Nanobody variants against the flagellar protein FliT

The target is FliT from Paenibacillus: MHDIRKRIATYDEMIDLCQQYILEIKDHEWQDSTFLLFVEKWDQLKESISSADAGVLTKEERNQEAVRCQTLQVLYQSIIDRIERQISQLGSQVQGVRQSKTIMNAYQGMGRVDQVAYYFDEKK

The starting binder is a nanobody (VHH) of 116 residues: QLQLVESGGGLVQAGGSMRLSCAASGSIASDYVGWHRQAPGKQRELVAAIGASGTNYDDSVKGRFTISRDNTKNTVYLQMNSLKVEDTAVYYCARLVLDGGVTEYWGQGTQVTVSS

A model of the two together, with the target as the first chain:
């Protein structure tokens, strides 16, 4: 099985997921369900990349992956910044305590931007 | 500064066709463009997008709508066929630009009204 082609396609799906979510969070008021769905889809795609064995990569294949990983880091950081602002707002509201626990659990399960970069460097 | 201008909306009978255009005022470095719509009393929803994995469509428009791009004109199109009354909405073009960070640009919207 040509795992590099599957990995590249998965990176492209993750990029599209992030771009769609960025537009969605700009367009709507915060919805817990939308955030939780994003985290679920993100985790599924990340696991797909983690389980793929690309073997030895050509120079072109390494470059294709590096460009996608760099794009993904920028998008993911933008999303994390937005989530952190929302979590800060929830922490200041007494009414949102139970929702805050659900969101905090999902957020704690997400990788950080530096973990995404570290994962890429290990795969080079 | 990037400006997005939608055009092509209007009134159309059910079963008809219409093409929307989204023109950008300057060079675009972004590979992601989306069409969204907002019906009265509903939240804005993604209809179609061109991105890294190709084209993506909401299930309600698959087979009827086609998104395409003309890079020589910095324009993205939404071809809408077999229009239904449920497609009535304001349609917005959106683009993401990666220029040190992430900046989203939205057009002002174009009304599409489908009459029975």
């Amino acid at each position: 099985m040509h795992d590099i082609r599957k990995r590249i396609a998965t990176y492209d799906e993750m990029i599209d997921l992030c771009q769609q979510y960025i537009l969605e969070i700009k367009d709507h008021e915060w919805q817990d369900s939308t955030f939780l769905l994003f985290v679920e889809k993100w985790d599924q795609l990340k696991e797909s990349i983690s389980s793929a064995d690309a073997g030895v990569l050509t120079k072109e294949e390494r470059n294709q992956e590096a460009v996608r990983c760099q794009t993904l880091q920028v998008l993911y950081q933008s999303i994390i910044d937005r989530i952190e602002r929302q979590i800060s707002q929830l922490g200041s509201q007494v009414q949102g305590v139970r929702q805050s626990k659900t969101i905090m659990n999902a957020y704690q399960g997400m990788g950080r931007v530096d973990q995404v970069a570290y994962y890429f460097d290990e795969k080079k | 500064q990037l400006q997005l201008v939608e055009s092509g909306g209007g009134l159309v009978q059910a079963g008809g066709s219409m093409r929307l255009s989204c023109a950008a005022s300057g060079s675009i470095a972004s590979d992601y463009v989306g069409w969204h719509r907002q019906a009265p009393g509903k939240q804005r929803e993604l209809v179609a997008a061109i991105g890294a994995s190709g084209t993506n469509y909401d299930d309600s428009v698959k087979g009827r709508f086609t998104i395409s791009r003309d890079n020589t004109k910095n324009t993205v199109y939404l071809q809408m066929n077999s229009l239904k009354v449920e497609d009535t909405a304001v349609y917005y073009c959106a683009r993401l630009v990666l220029d040190g960070g992430v900046t989203e640009y939205w057009g002002q919207g174009t009304q599409v009204t489908v009459s029975s």

The site on FliT is mostly helical, with one stretch running from D12 to E24, another around T71 to S78, and a loop that includes K26 and Q31. The nanobody's CDR2 sits at target D12 and D16, CDR1 lies over Q19, Q20 and L23, and CDR3 spans both helical stretches. Framework residues add contacts around target L23 and the loop. Numbering is sequential along each chain and follows no antibody scheme.

All structures and changes in binding described here are predictions, and none has been measured. Each step alters the working design, the best variant so far, and is compared with it. Changes are always to the binder.

Q: Step 1 makes A52I in CDR2. What happens to the interface?

A: The modelled interface improves, and A52I enters the working design. The alanine rests against target D12 and makes a backbone hydrogen bond to D16. Isoleucine keeps both and also reaches target I15, a hydrophobic pairing that plausibly explains the gain. Elsewhere, binder L98 picks up target L75, while binder H36 loses contact with target L23.

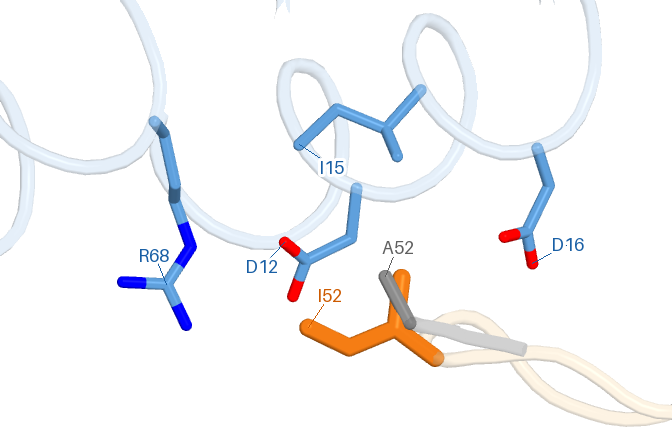
A52I is shown beside target D12, I15, D16 and R68, with the old side chain gray, the new one orange and the target's residues blue. Throughout, dashed lines are the polar contacts of just the one model drawn; the description keeps to bonds found in a majority of the models.

Q: How does Y32S, in CDR1, fare in step 2?

A: It is expected to reduce affinity sharply and is dropped. The tyrosine lies across target D16, Q19, Q20 and L23, whereas the serine variant cannot be placed reliably on FliT. Serine is probably too small to cover this stretch of helix.

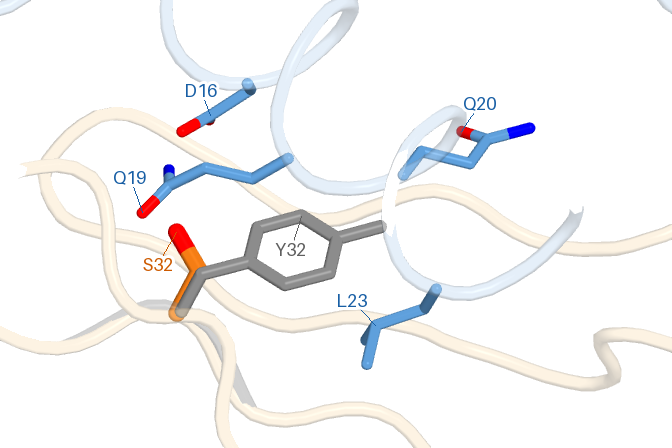
Y32S is laid onto the earlier design's pose, near target D16, Q19, Q20 and L23.

Q: Step 3 tries G101F in CDR3. What is the effect?

A: Predicted affinity is about the same, and the working design keeps G101. Glycine and phenylalanine both only graze target V74, which suggests an edge position with room for a ring but little for it to hold.

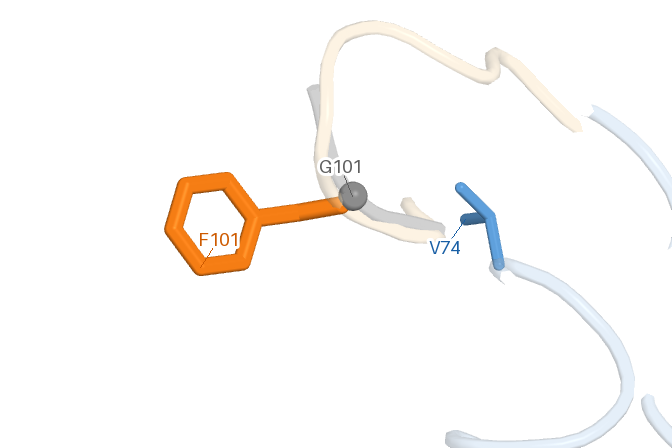
G101F is shown next to target V74.

Q: What comes of step 4, which pairs G51K in CDR2 with V102L in CDR3?

A: The modelled interface deteriorates severely, so neither change is kept. Binder G51 just brushes target D16, and V102 nestles against target I22, L75 and S78. The variant has no dependable bound structure. Either larger side chain might crowd its surroundings, but their effects cannot be separated.

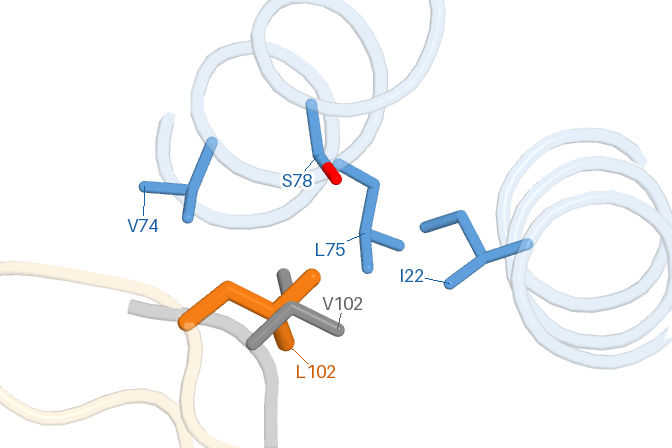
V102L is shown among target I22, V74, L75 and S78.

Q: Step 5 combines Y32K in CDR1 with G54D in CDR2. How does the pair do?

A: It is expected to reduce affinity greatly and is discarded. No trustworthy placement emerges. Lysine removes the ring that covers target D16, Q19, Q20 and L23, while aspartate puts a negative charge where G54 lightly touches the acidic target D16. Either could be responsible.

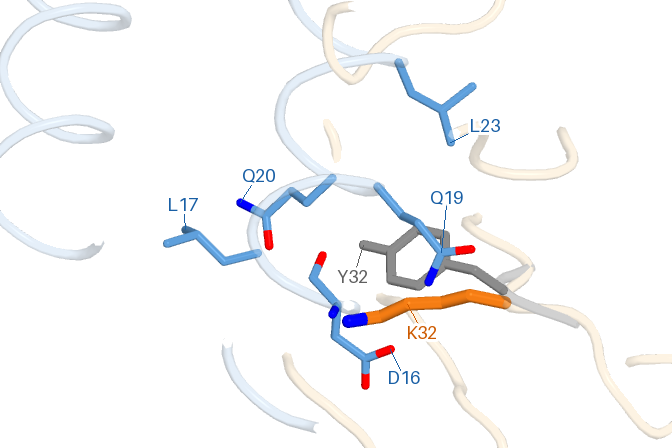
Y32K is overlaid on the earlier design's pose, with target D16, L17, Q19, Q20 and L23.

Q: What does I52Y, in CDR2, do in step 6?

A: The modelled interface deteriorates, and I52 stays. Like isoleucine, tyrosine contacts target D12 and I15 and keeps the backbone hydrogen bond to D16, so the contacts do not explain the loss. The large ring may simply fit this spot less well.

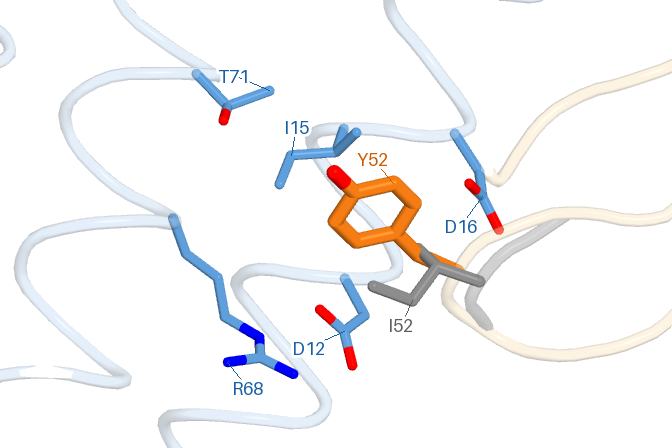
I52Y is shown with target D12, I15, D16, R68 and T71.

Q: Step 7 makes L96Y in CDR3. What follows?

A: This change is expected to reduce affinity by a wide margin and is set aside. The leucine sits against target Q19, I22 and L23 in the middle of the site. With tyrosine the binding arrangement becomes uncertain, perhaps because a long, rigid side chain cannot be accommodated there.

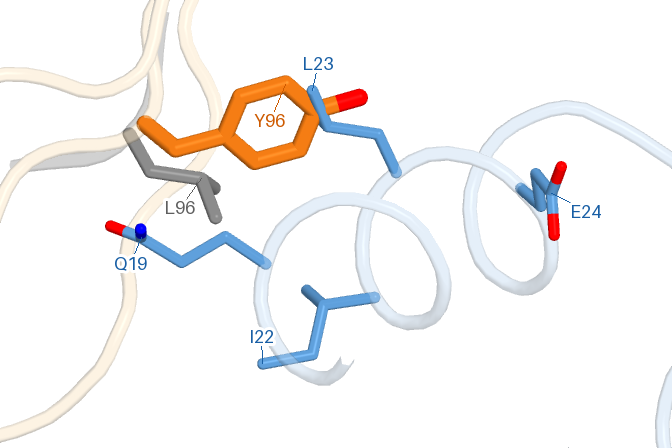
L96Y is laid onto the earlier design's pose, beside target Q19, I22, L23 and E24.

Q: How does the design respond to G51Y, in CDR2, in step 8?

A: The modelled interface deteriorates greatly, so G51 remains. Glycine has only a glancing contact with target D16, yet the tyrosine variant finds no convincing position. A residue can matter without contributing much contact: here glycine may provide clearance or allow the backbone shape that CDR2 needs.

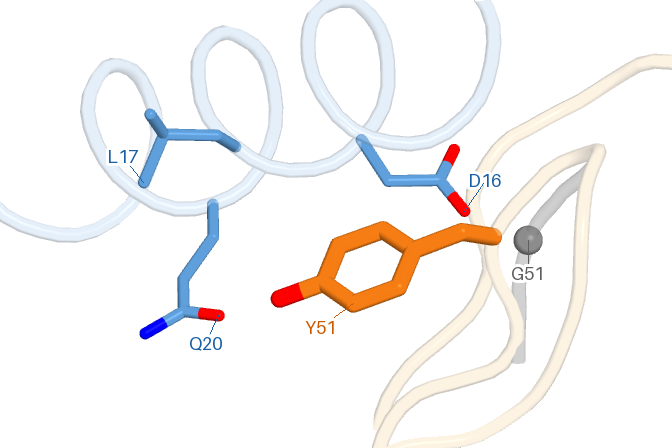
G51Y is superimposed on the earlier design's pose, near target D16, L17 and Q20.

Q: Step 9 joins G51I in CDR2 with V102W in CDR3. What is the result?

A: Together they are expected to reduce affinity steeply, and both are dropped. The new contacts cannot be read with confidence. As in step 4, bulk is added both beside target D16 and where valine meets target I22, L75 and S78. Step 8 suggests that losing G51 could be enough, so the effect of tryptophan itself remains open.

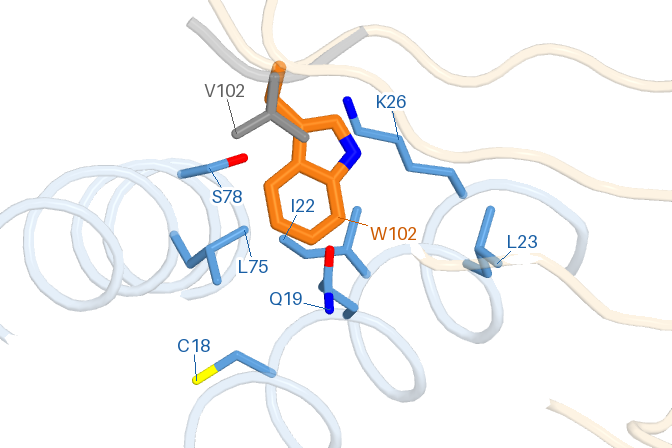
V102W is laid onto the earlier design's pose, among target residues including I22, L23, L75 and S78.

Q: What happens in step 10, with E104Q in CDR3?

A: The modelled interface deteriorates sharply, and E104 is retained. The glutamate lies against target L23 and K26, while the glutamine variant has no reliable placement. The two side chains are nearly the same size, so the likely cause is the loss of negative charge beside the target's lysine.

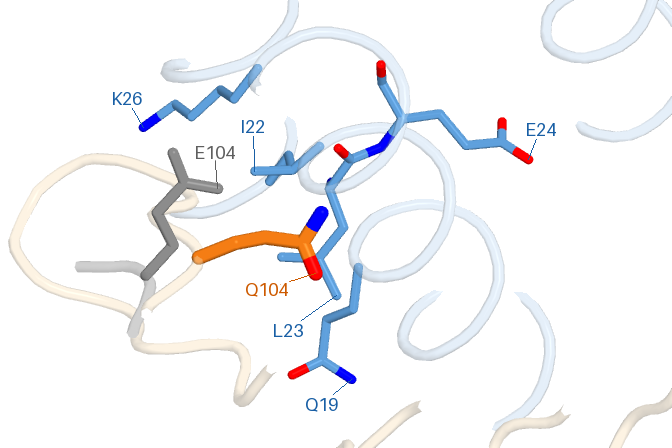
E104Q is overlaid on the earlier design's pose, with target Q19, I22, L23, E24 and K26.

Q: Step 11 brings N56S in CDR2 and L96N in CDR3. How do they fare?

A: They are expected to reduce affinity heavily and are not carried forward. Binder N56 hydrogen-bonds to target Q20, and L96 contacts target Q19, I22 and L23. How the variant would sit is unclear. A polar asparagine seems a poor partner for the hydrophobic I22 and L23, though the serine may share the blame.

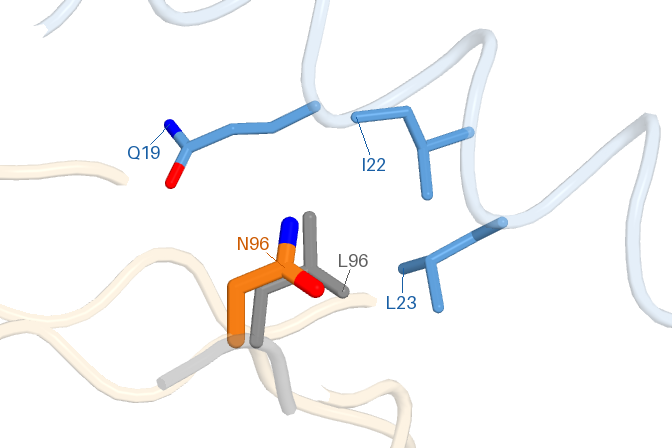
L96N is laid onto the earlier design's pose, beside target Q19, I22 and L23.

Q: What do I52L and N56D, both in CDR2, do in step 12?

A: The modelled interface deteriorates severely, leaving the working design as it is. No credible complex is predicted. Leucine alters the shape that meets target D12 and I15, and aspartate adds negative charge near target Q20, on an already acidic helix. Repulsion is a reasonable guess, but neither change is tested alone.

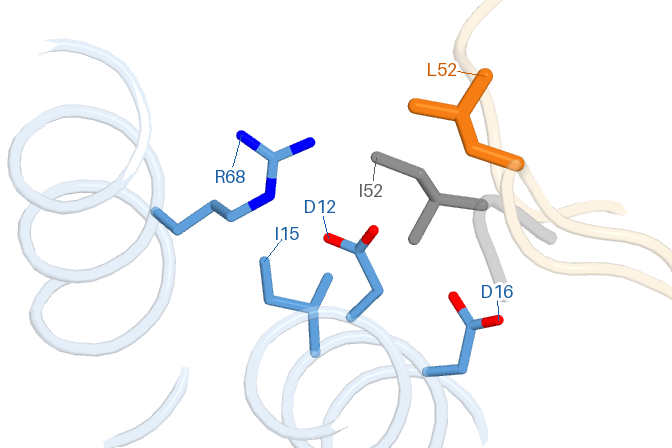
I52L is superimposed on the earlier design's pose, near target D12, I15, D16 and R68.

Q: Step 13 tries N56K in CDR2. What is the effect?

A: It is expected to enhance affinity, and K56 joins I52 in the working design. Asparagine's hydrogen bond to target Q20 gives way to a faint touch, so direct contacts do not account for the gain. A positive charge may suit a target helix that carries D12, E13, D16 and E24.

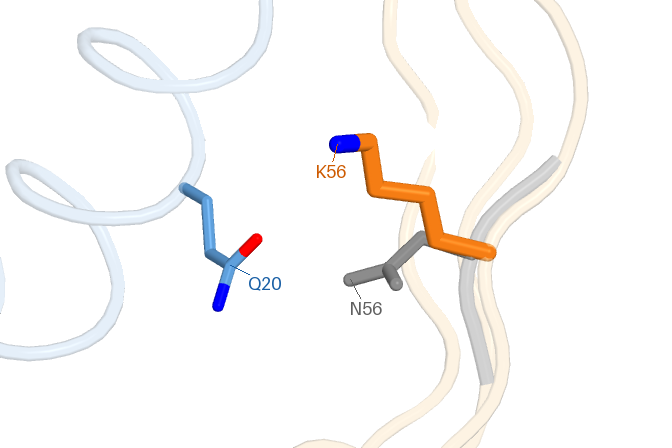
N56K is shown next to target Q20.

Q: How does E104G, in CDR3, turn out in step 14?

A: The modelled interface deteriorates greatly, and the change is rejected. In the current working design, E104 contacts target L23 and forms salt bridges with target K26 and R82. Glycine has no side chain to do either, and the variant cannot be positioned with confidence. Together with step 10, this points to a need for negative charge here.

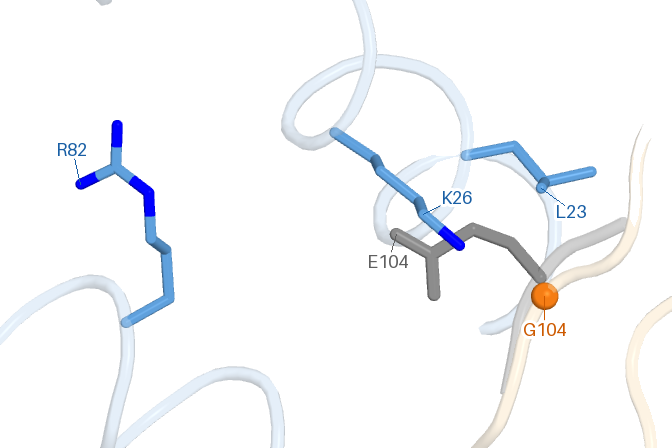
E104G is shown with target L23, K26 and R82.

Q: Step 15 combines Y32H in CDR1 with S53R in CDR2. What happens?

A: The pair is expected to reduce affinity sharply and is not kept. Histidine holds target Q19 and Q20 but loses D16 and L23. Arginine reaches target A9, forms a salt bridge with D12 and keeps the backbone bond to D16, but gives up serine's E13 contact and side-chain hydrogen bond to D16.

Binder L46 and A94 also lose target Q20 and L23, respectively, and binder E104 loses its bridge to R82. The new salt bridge apparently cannot repay such widespread losses.

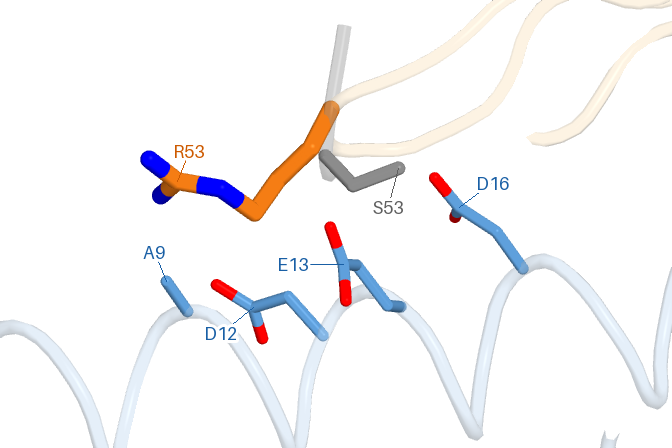
S53R is shown beside target A9, D12, E13 and D16.

Q: What comes of Y32L in CDR1 with L98V in CDR3, in step 16?

A: The modelled interface deteriorates, and both changes are dropped. Leucine at 32 keeps target Q19, Q20 and L23 but misses D16. Valine at 98 settles against target T71, V74 and L75, where leucine only skims T71 and L75.

Elsewhere, binder H36 gains target L23 as A94 loses it, and binder L46 shifts from target Q20 to E24. Binder K56 gains a salt bridge to E24, while E104 loses its bridge to R82. The missing ring may matter, but so much shifts that no single cause stands out.

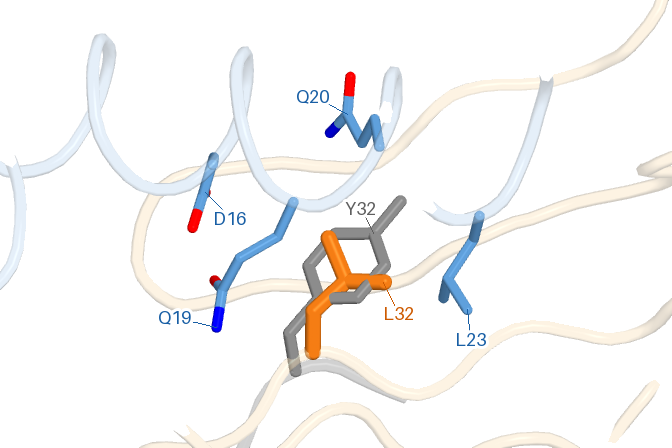
Y32L is shown with target D16, Q19, Q20 and L23.

Q: Step 17 makes L96P in CDR3. How does it compare?

A: Expected affinity is essentially unchanged, and the working design keeps L96. Proline retains target Q19 and L23 but loses I22. Binder L98 gains target V74, and binder K56 comes near the like-charged target K41. Position 96 seems to tolerate a compact nonpolar residue far better than it does tyrosine.

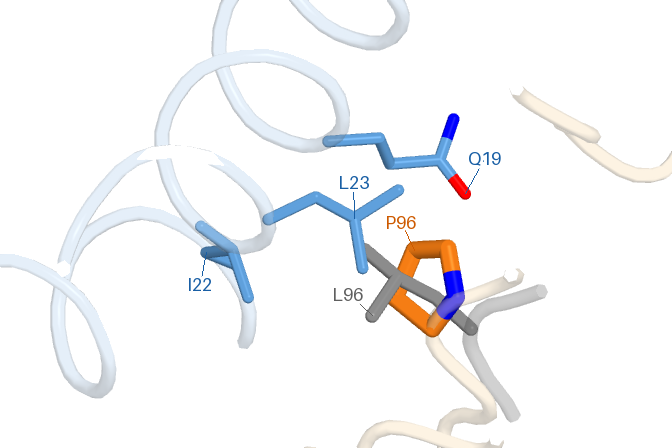
L96P is shown beside target Q19, I22 and L23.

Q: What does S53N, in CDR2, do in step 18?

A: It is expected to reduce affinity, so S53 stays. Serine touches target D12 and E13 and hydrogen-bonds to D16 through both backbone and side chain. Asparagine keeps only the D12 contact. Binder Y32 also loses its contact with D16, and I52 its backbone bond, suggesting that the small serine helps seat its neighbours around this aspartate.

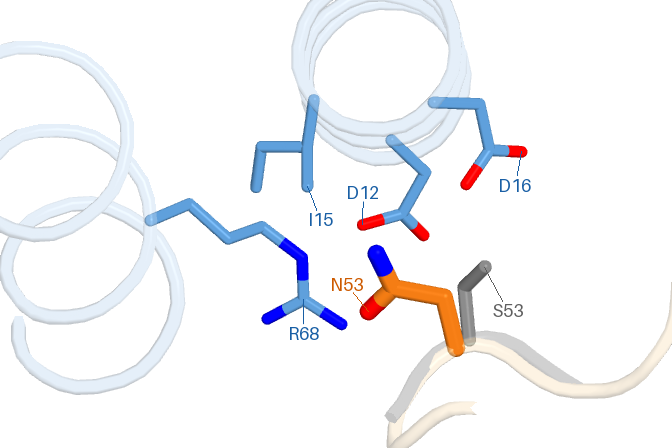
S53N is shown with the old binder laid onto the new pose, near target D12, I15, D16 and R68.

Q: Step 19 pairs Y32F in CDR1 with L96I in CDR3. What is the result?

A: The modelled interface improves, and both changes enter the working design. Phenylalanine covers target D16, Q19, Q20 and L23 just as tyrosine does, and isoleucine keeps leucine's contacts with target Q19, I22 and L23. Binder H36 regains target L23. A closer hydrophobic fit around L23 is plausible, but the contacts differ little and neither change can be credited alone.

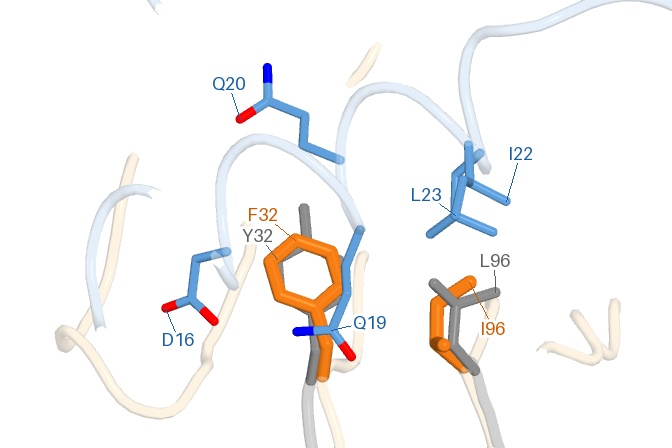
Y32F and L96I are shown with target D16, Q19, Q20, I22 and L23.

The best design of the series carries Y32F, A52I, N56K and L96I: QLQLVESGGGLVQAGGSMRLSCAASGSIASDFVGWHRQAPGKQRELVAAIGISGTKYDDSVKGRFTISRDNTKNTVYLQMNSLKVEDTAVYYCARIVLDGGVTEYWGQGTQVTVSS

Together these changes are expected to enhance affinity greatly over the start, although the interface is predicted with only moderate confidence.

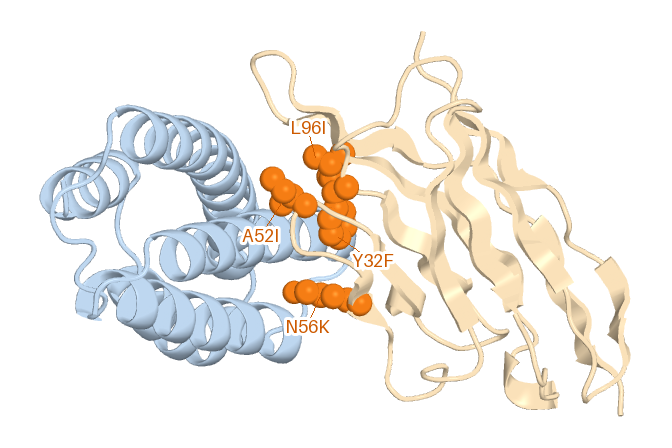
The whole final complex is shown with the target pale blue, the binder pale orange and the side chains that differ from the start as orange spheres.

For this site, the predictions favor a nonpolar cluster around target L23, supplied by binder F32, A94, I96 and W106 with help from H36. Position 32 does best with phenylalanine or tyrosine, and 96 with a nonpolar side chain of modest size. Binder L98 and V102 extend the contact to target L75.

Around target D12, I15 and D16, they favor a CDR2 with glycine at 51, isoleucine at 52 and a hydrogen-bonding serine at 53. The preferred charges complement the target: lysine at binder 56 near the acidic helix, and glutamate at 104, which bridges to target R82 in the best design.

The predictions argue against serine at 32, tyrosine at 51, 52 or 96, asparagine at 53 and an uncharged residue at 104. Larger residues at 102 and aspartate at 54 or 56 also call for caution, though they appear only in paired changes and their own effects remain uncertain.